An aspartate wedged between a pair of leucines and an isoleucine puts a negative charge in the middle of a greasy loop on the target, a bacterial PTS EIIA type-2 domain-containing protein. That loop, a second loop and several nearby helices and strands form the site faced by an antibody Fv.

Target sequence: MSFLARLRPELVHVAPPWRTFGATVTGLVDSLVSAGTLDAEVRDDAVRAVMTREDESSTALLDIGVGVPHARLAGLRQAVVALAVSRAGLYEPVPTVPVATVALVLSPPSATADHLRILTDIATLLRSPELRAALLAAPDADAALAALGTHARAIPSR

Starting Fv: VH: EVQLVESGGGLVQPGGSLRLSCAASGFLLLLYSIHWVRQAPGKGLEWVASIYLFNGKTSYADSVKGRFTISADTSKNTAYLQMNSLRAEDTAVYYCARLSITFRNRQAHIRLDYWGQGTLVTVSS VL: DIQMTQSPSSLSASVGDRVTITCRASQSIGDRLAWYQQKPGSAPSLLIYSASKLHSGVPSRFSGSRSGTDFTLTISSLQPEDFATYYCQQSDSDFRLTFGQGTKVEIK

All structures and binding effects here are model predictions, and none is an experimental finding. Numbering runs sequentially along each chain. Antibody residues are marked VH or VL, and unmarked residues belong to the target. Each variant is built from the parent, the best design so far, and compared with it.

## Variant 1: both CDR3 loops

Does VH S100N + VL D94R compromise predicted binding? It doesn't; it strengthens it.

VH Ser100 only grazes the target, whereas asparagine hydrogen-bonds to Ser57 and the Glu56 backbone, a backbone contact that VH Arg111 gives up. VL Asp94 has no lasting partner, but arginine reaches the Ala60 backbone. Both new side chains find polar partners, so either may contribute. This variant becomes the parent.

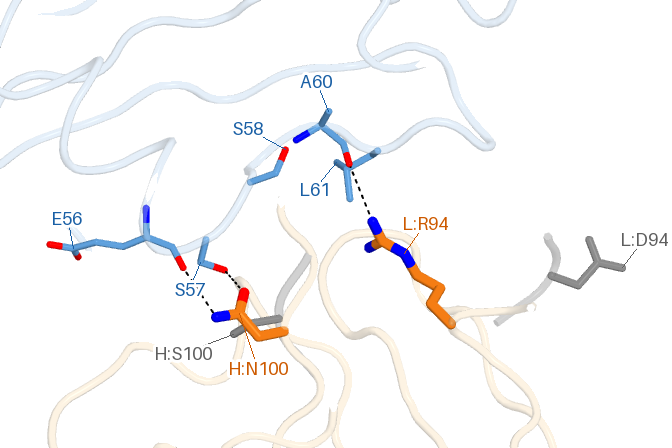
VH S100N and VL D94R near Glu56, Ser57 and Ala60, with old side chains gray, new ones orange and target residues blue. Throughout, dashed lines are the polar contacts of just the one model drawn; the text counts only contacts that most of the models share.

## Variant 2: VH 54 and VL 94

Is VH F54L + VL R94N likely to make the antibody stickier? No, likely less sticky.

VH Phe54 lies against Leu61, Val68, Ile122 and Ala123, its backbone bonded to Arg127. Leucine touches Ile64 but loses Val68, Ile122 and that bond. VL Asn94 drops the Ala60 bond. Poorer filling of the hydrophobic pocket could be responsible, as could the missing arginine. The parent stays.

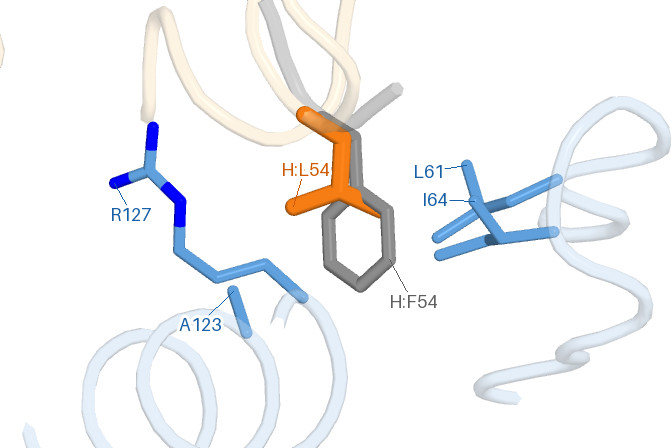
VH F54L beside Leu61, Ile64, Ala123 and Arg127, with the old binder laid onto the new pose.

## Variant 3: VH 32 and 100

What does VH Y32H + VH N100Q do to predicted affinity? It lowers it sharply.

VH Tyr32 rests on Ser57, while histidine makes no stable contact. VH Gln100 keeps Ser57 but loses the Glu56 backbone, and the whole pose shifts. Glutamine offers the same amide as asparagine one carbon farther out, which may be too far here. Neither change is kept.

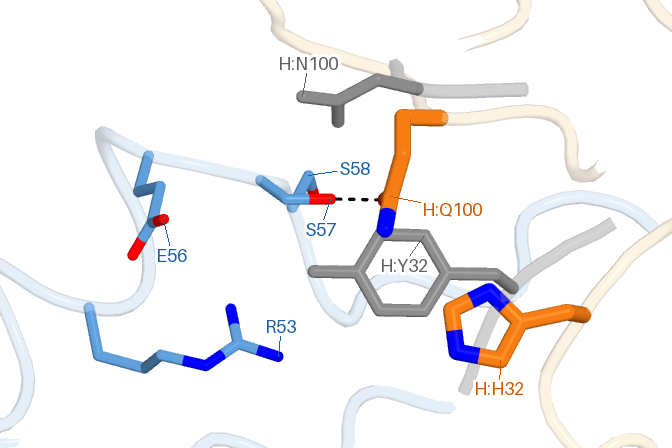
VH N100Q and VH Y32H near Arg53, Glu56, Ser57 and Ser58.

## Variant 4: VH 32 and 52

Is VH Y32R + VH Y52D harmful or helpful to the modelled complex? Harmful.

VH Arg32 gives up the tyrosine's contact with Ser57 and brings positive charge close to Arg53, a plausible source of repulsion. VH Asp52 loses the packing on Leu61. VL Arg94 trades its Ala60 bond for a salt bridge to Asp63, but the variant still falls short and is dropped.

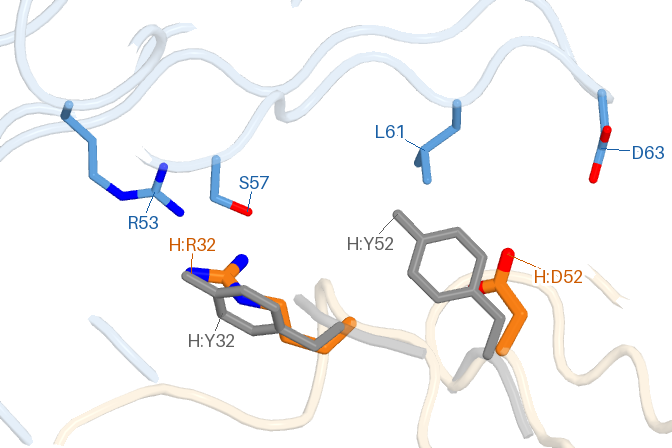
VH Y32R and VH Y52D near Arg53, Ser57, Leu61 and Asp63.

## Variant 5: VH 30, 31 and 54

Which way does predicted binding move with VH L30F + VH L31Q + VH F54I? Steeply downward.

VH Leu30 covers Leu119 and Thr120, whereas phenylalanine lies on Ala123 and Arg127. VH Gln31 loses the leucine's packing on His70 and Leu119. VH Ile54 keeps Leu61 and adds Ile64, but leaves Val68, Ile122 and Ala123. Three hydrophobic contact points are disturbed together, so the blame cannot be divided. The parent stands.

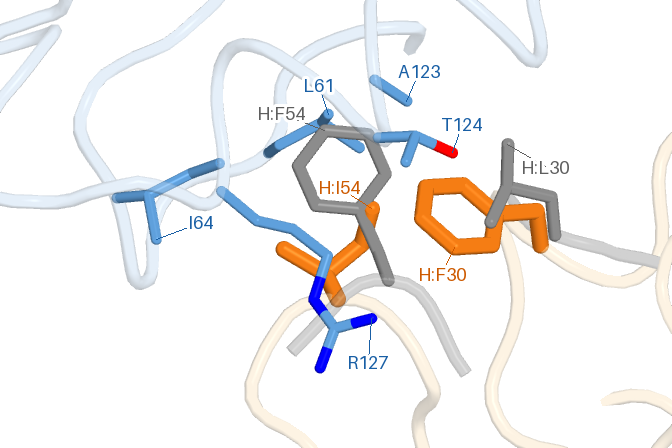
VH F54I and VH L30F near Leu61, Ile64, Ala123 and Arg127, with the old binder laid onto the new pose.

## Variant 6: VH 28 and 55

Is VH L28F + VH N55I a predicted upgrade? Yes, an upgrade.

VH Leu28 touches only Leu116, while phenylalanine spreads along that helix to Thr112 and His115. VH Ile55 exchanges the asparagine's hydrogen bond to Asp63 for packing on Leu61, Asp63 and Ile64. VL Arg94 moves from Ala60 to pair with Asp63. The loop's greasy flanks are now covered while its charge still has a partner, which may explain the gain. Both changes enter the parent.

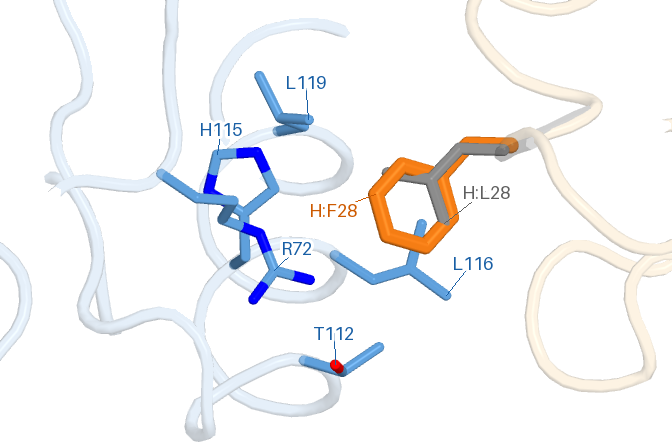
VH L28F near Thr112, His115, Leu116 and Leu119.

## Variant 7: VH 54, 102 and 106

Is binding predicted to suffer with VH F54Y + VH T102N + VH R106K? Yes, it is compromised.

VH Tyr54 adds a hydrogen bond to the Leu119 backbone but loses Ile122. VH Asn102 bonds to the Asp55 backbone, which threonine only brushes, and VH Arg104 pairs with Asp55. VH Lys106 keeps Pro95 but loses the arginine's salt bridge and backbone bond to Glu92. New polar contacts do not guarantee a gain, perhaps because burying a hydroxyl in a greasy pocket has a cost. The variant is set aside.

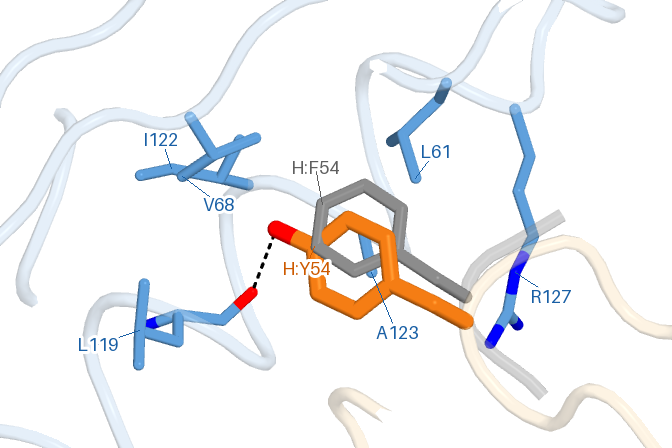
VH F54Y among Leu61, Val68, Leu119, Ile122 and Ala123.

## Variant 8: VH 52, VH 54 and VL 96

Would VH Y52R + VH F54M + VL R96V likely make the antibody stickier? No, it is likely unchanged.

VH Arg52 swaps packing on Leu61 for a salt bridge to Asp63, while VL Phe95 loses its contact there. VH Met54 keeps the phenylalanine's partners except Ile122, suggesting that a flexible hydrophobic chain can fit the pocket. VL 96 has no consistent contact in either form. The parent remains.

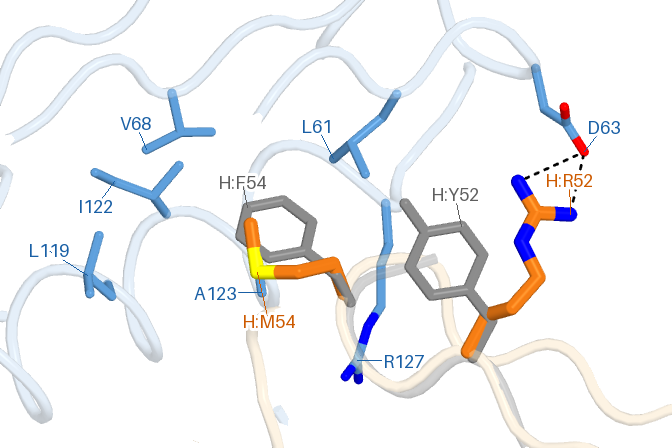
VH F54M and VH Y52R near Leu61, Asp63, Val68 and Ala123.

## Variant 9: VH 31 and 100

How does VH L31R + VH N100D affect predicted affinity? It falls sharply.

The variant cannot be placed reliably on the target, so its contacts are unknown. In the parent, VH Leu31 sits on His70 and Leu119, a poor setting for a charge. VH Asn100 bonds to Ser57 and the Glu56 backbone, and aspartate lacks its hydrogen-bond-donating amide. Either could be the problem, and both changes are discarded.

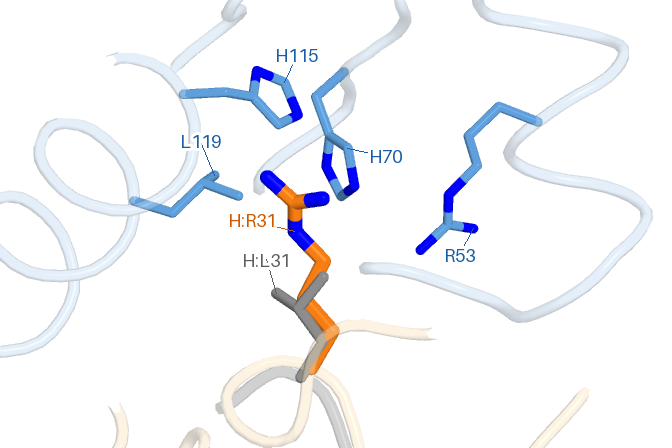
VH L31R near Arg53, His70, His115 and Leu119, with the variant laid onto the parent's pose.

## Variant 10: VH 28 and 106

Does VH F28L + VH R106G harm or help the modelled complex? Neither; it is roughly neutral.

Back as leucine, VH 28 only skims the helix, and VH Leu31 loses Leu119. VH Gly106 gives up the Glu92 bonds and the packing on Pro95. The contacts do not explain why so much can go at so little cost, but the result hints that VH Ile55 mattered more than VH Phe28 in variant 6. The parent is retained.

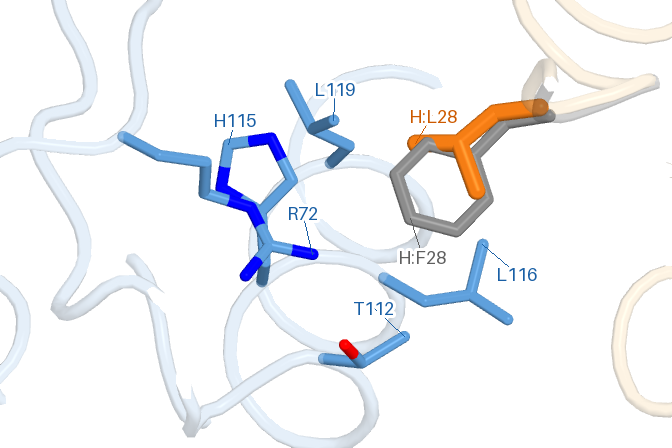
VH F28L beside Thr112, His115, Leu116 and Leu119.

## Variant 11: VH 53 and 106

In which direction does computed binding move with VH L53K + VH R106W? Nowhere; it stays about flat.

VH 53 bonds to Arg127 through its backbone, which lysine does just as leucine does. VH Trp106 replaces the bonds to Glu92 with packing on Glu92 and Pro95. The salt bridge again looks dispensable, so its loss is a weak explanation for variant 7. Neither change is adopted.

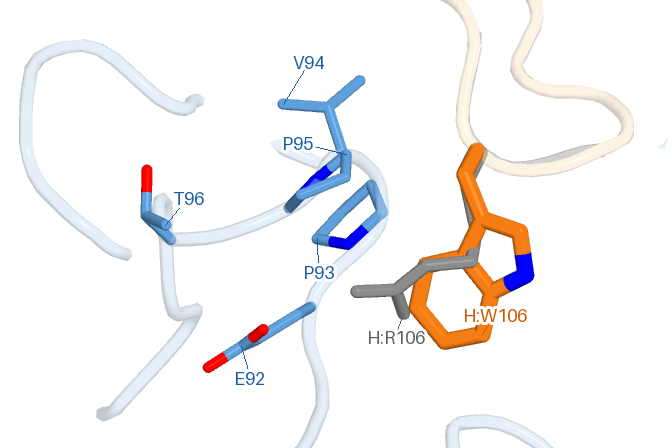
VH R106W next to Glu92, Pro93, Val94 and Pro95.

## Variant 12: VH 52 and 106

Does the model treat VH Y52N + VH R106G as an upgrade? No, more of a sidegrade.

VH Asn52 scarcely reaches Leu61, where tyrosine packs, and VH Gly106 again leaves Glu92 unpaired. Neither large side chain appears essential. In variant 4, then, the new charges are likelier culprits than the missing VH Tyr52 ring. The parent carries on.

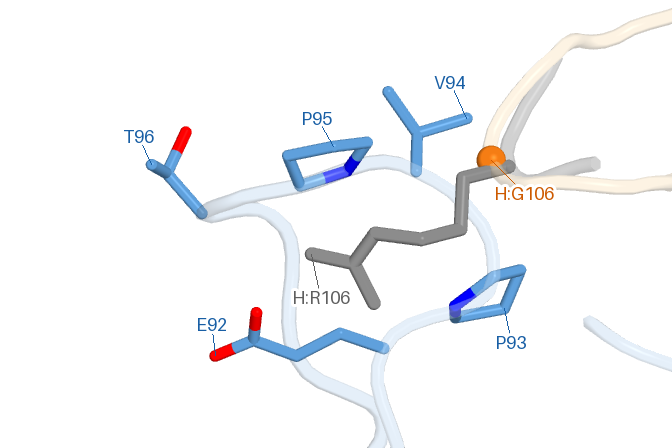
VH R106G beside Glu92, Pro93, Val94 and Pro95.

## Variant 13: VH 52, 101 and 107

Does VH Y52V + VH I101T + VH Q107M compromise modelled binding? No, it is essentially intact.

VH Val52 makes only glancing contact with Leu61, and VH Ile55 loses that residue. VH Thr101 keeps the isoleucine's backbone-to-backbone bond with Ser58, which needs no particular side chain. VH 107 merely brushes Pro93 and Val94, whether glutamine or methionine. Nothing is carried forward.

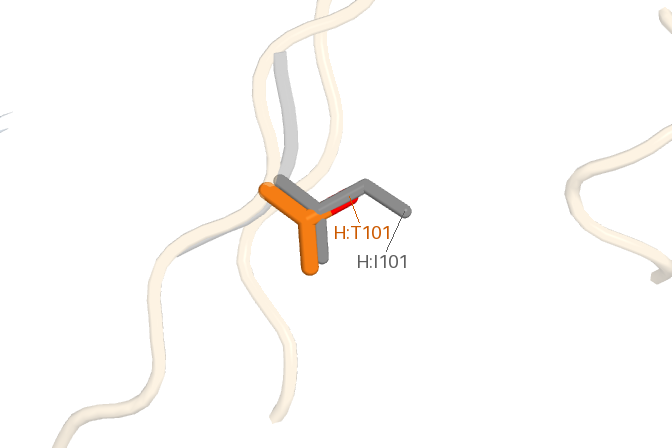
VH I101T, with no target residue close enough to be drawn.

## Variant 14: VH 54, VH 103 and VL 95

Is VH F54M + VH F103I + VL F95H likely to give a stickier antibody? Yes, likely stickier.

VH Met54 holds Leu61, Val68 and Ala123, though not Ile122 or the Arg127 bond. VH Ile103 keeps Ser58, Pro93 and Val94 but releases Leu62, which VL Arg94 now covers. VL His95 packs on Asp63 as phenylalanine does and adds a hydrogen bond. That better polar match is a plausible source of the gain, though no variant isolates it. All three changes join the parent.

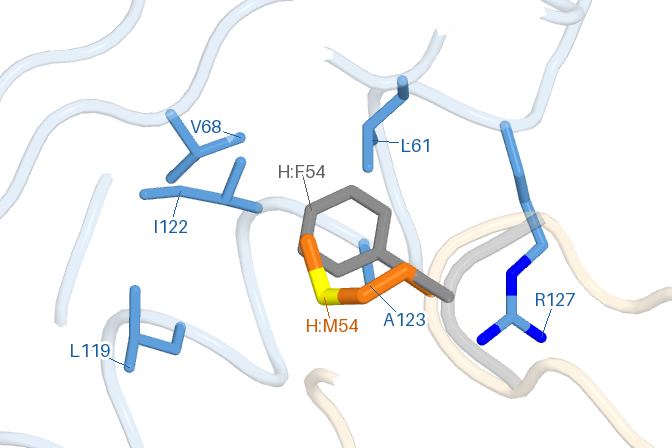
VH F54M among Leu61, Val68, Ile122, Ala123 and Arg127.

## Variant 15: VH 104 and 106

What does VH R104H + VH R106M do to expected affinity? It leaves it about the same.

VH Arg104 only grazes Asp55, so histidine has little to lose. VH Met106 lies across Glu92, Val94 and Pro95 without the arginine's bonds, and VH Met54 slips off Val68. The target's Glu92 loop again seems undemanding. The parent keeps both arginines.

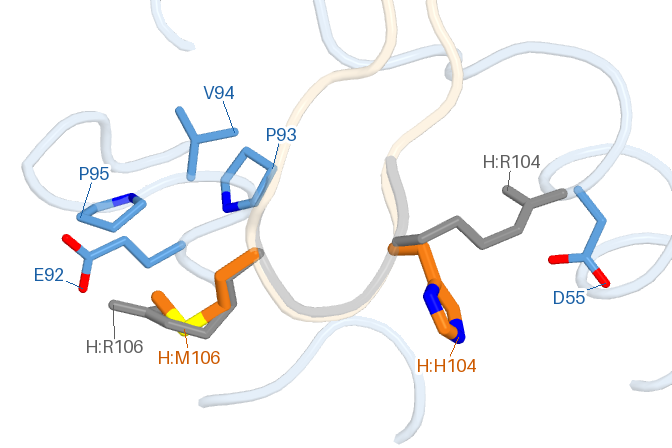
VH R106M and VH R104H near Asp55, Glu92, Val94 and Pro95.

## Variant 16: VH 30 and 32

Is VH L30P + VH Y32R predicted to be harmful or helpful? Harmful.

VH Leu30 spans Leu116, Leu119 and Thr120, and proline holds none of them. Its neighbours suffer too: VH Phe28 leaves Thr112 and His115, and VH Leu31 leaves His70. VH Arg32 hydrogen-bonds to Ser57 but again sits close to Arg53. Both a reshaped CDR-H1 and charge repulsion may count against it. The variant is dropped.

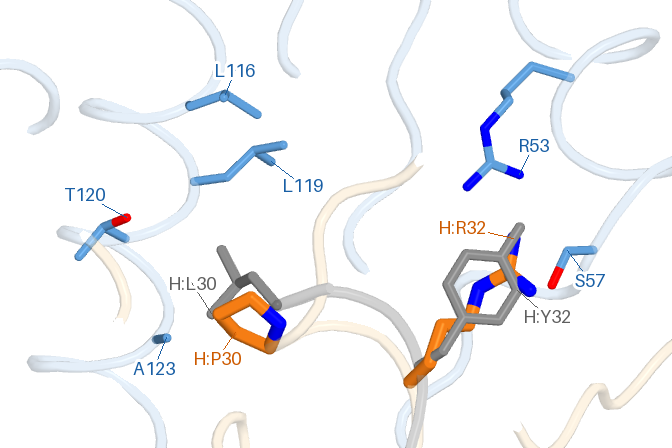
VH L30P and VH Y32R near Arg53, Ser57, Leu116, Leu119 and Thr120.

## Variant 17: VH 32 and 55

Where does predicted binding go with VH Y32N + VH I55V? It stays roughly level.

VH Asn32 makes only faint contact with Ser57, so the tyrosine ring seems optional. That points toward charge as the trouble with arginine here, and toward VH Gln100 in variant 3. VH Val55 loses Asp63 but keeps Leu61 and Ile64, apparently enough hydrophobic cover. The parent is unchanged.

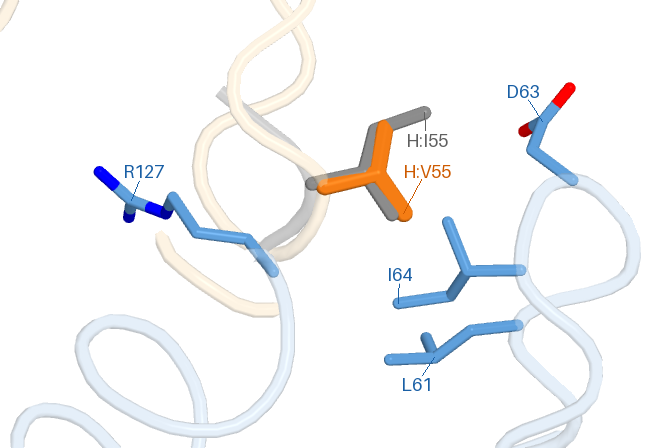
VH I55V beside Leu61, Asp63 and Ile64.

## What the predictions favor

The best design is variant 14, which carries VH L28F + F54M + N55I + S100N + F103I and VL D94R + F95H. It is predicted to bind far better than the starting Fv, with a confidently modelled interface.

Final Fv: VH: EVQLVESGGGLVQPGGSLRLSCAASGFFLLLYSIHWVRQAPGKGLEWVASIYLMIGKTSYADSVKGRFTISADTSKNTAYLQMNSLRAEDTAVYYCARLNITIRNRQAHIRLDYWGQGTLVTVSS VL: DIQMTQSPSSLSASVGDRVTITCRASQSIGDRLAWYQQKPGSAPSLLIYSASKLHSGVPSRFSGSRSGTDFTLTISSLQPEDFATYYCQQSDSRHRLTFGQGTKVEIK

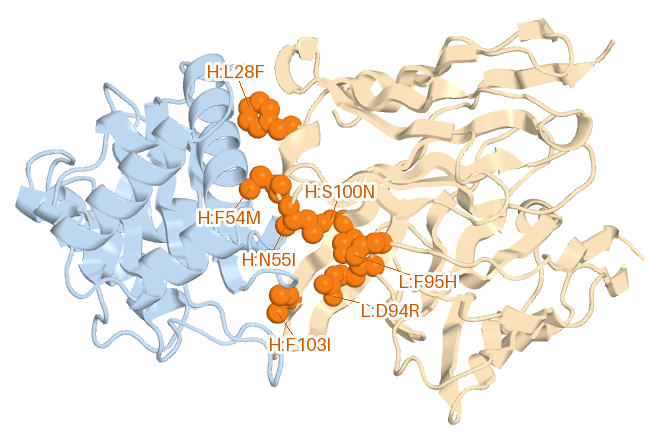
The whole final complex, with the target pale blue, the binder pale orange and side chains that differ from the start as orange spheres.

Because every variant combines changes, preferences at single positions are inferences. The predictions favor a hydrophobic core: leucines at VH 30 and 31 against the Leu119 helix and His70, methionine or phenylalanine at VH 54 between Leu61, Val68 and Ala123, and isoleucine or valine at VH 55 over Leu61 and Ile64. VH Phe28 and VH Ile103 extend that cover.

Around the core, they favor well-placed polar partners: asparagine at VH 100 for Ser57 and the Glu56 backbone, and VL Arg94 and VL His95 for Asp63. VH 53 and 101 bond through their backbones and tolerate the replacements tried. VH 52 and 106 accept several kinds of side chain, even though VH Arg106 forms a salt bridge.

The changes to avoid are those found only in variants with weaker predicted binding, chiefly arginine at VH 32 beside Arg53, phenylalanine or proline at VH 30, polar or charged residues at VH 31, leucine, isoleucine or tyrosine at VH 54, and glutamine or aspartate at VH 100.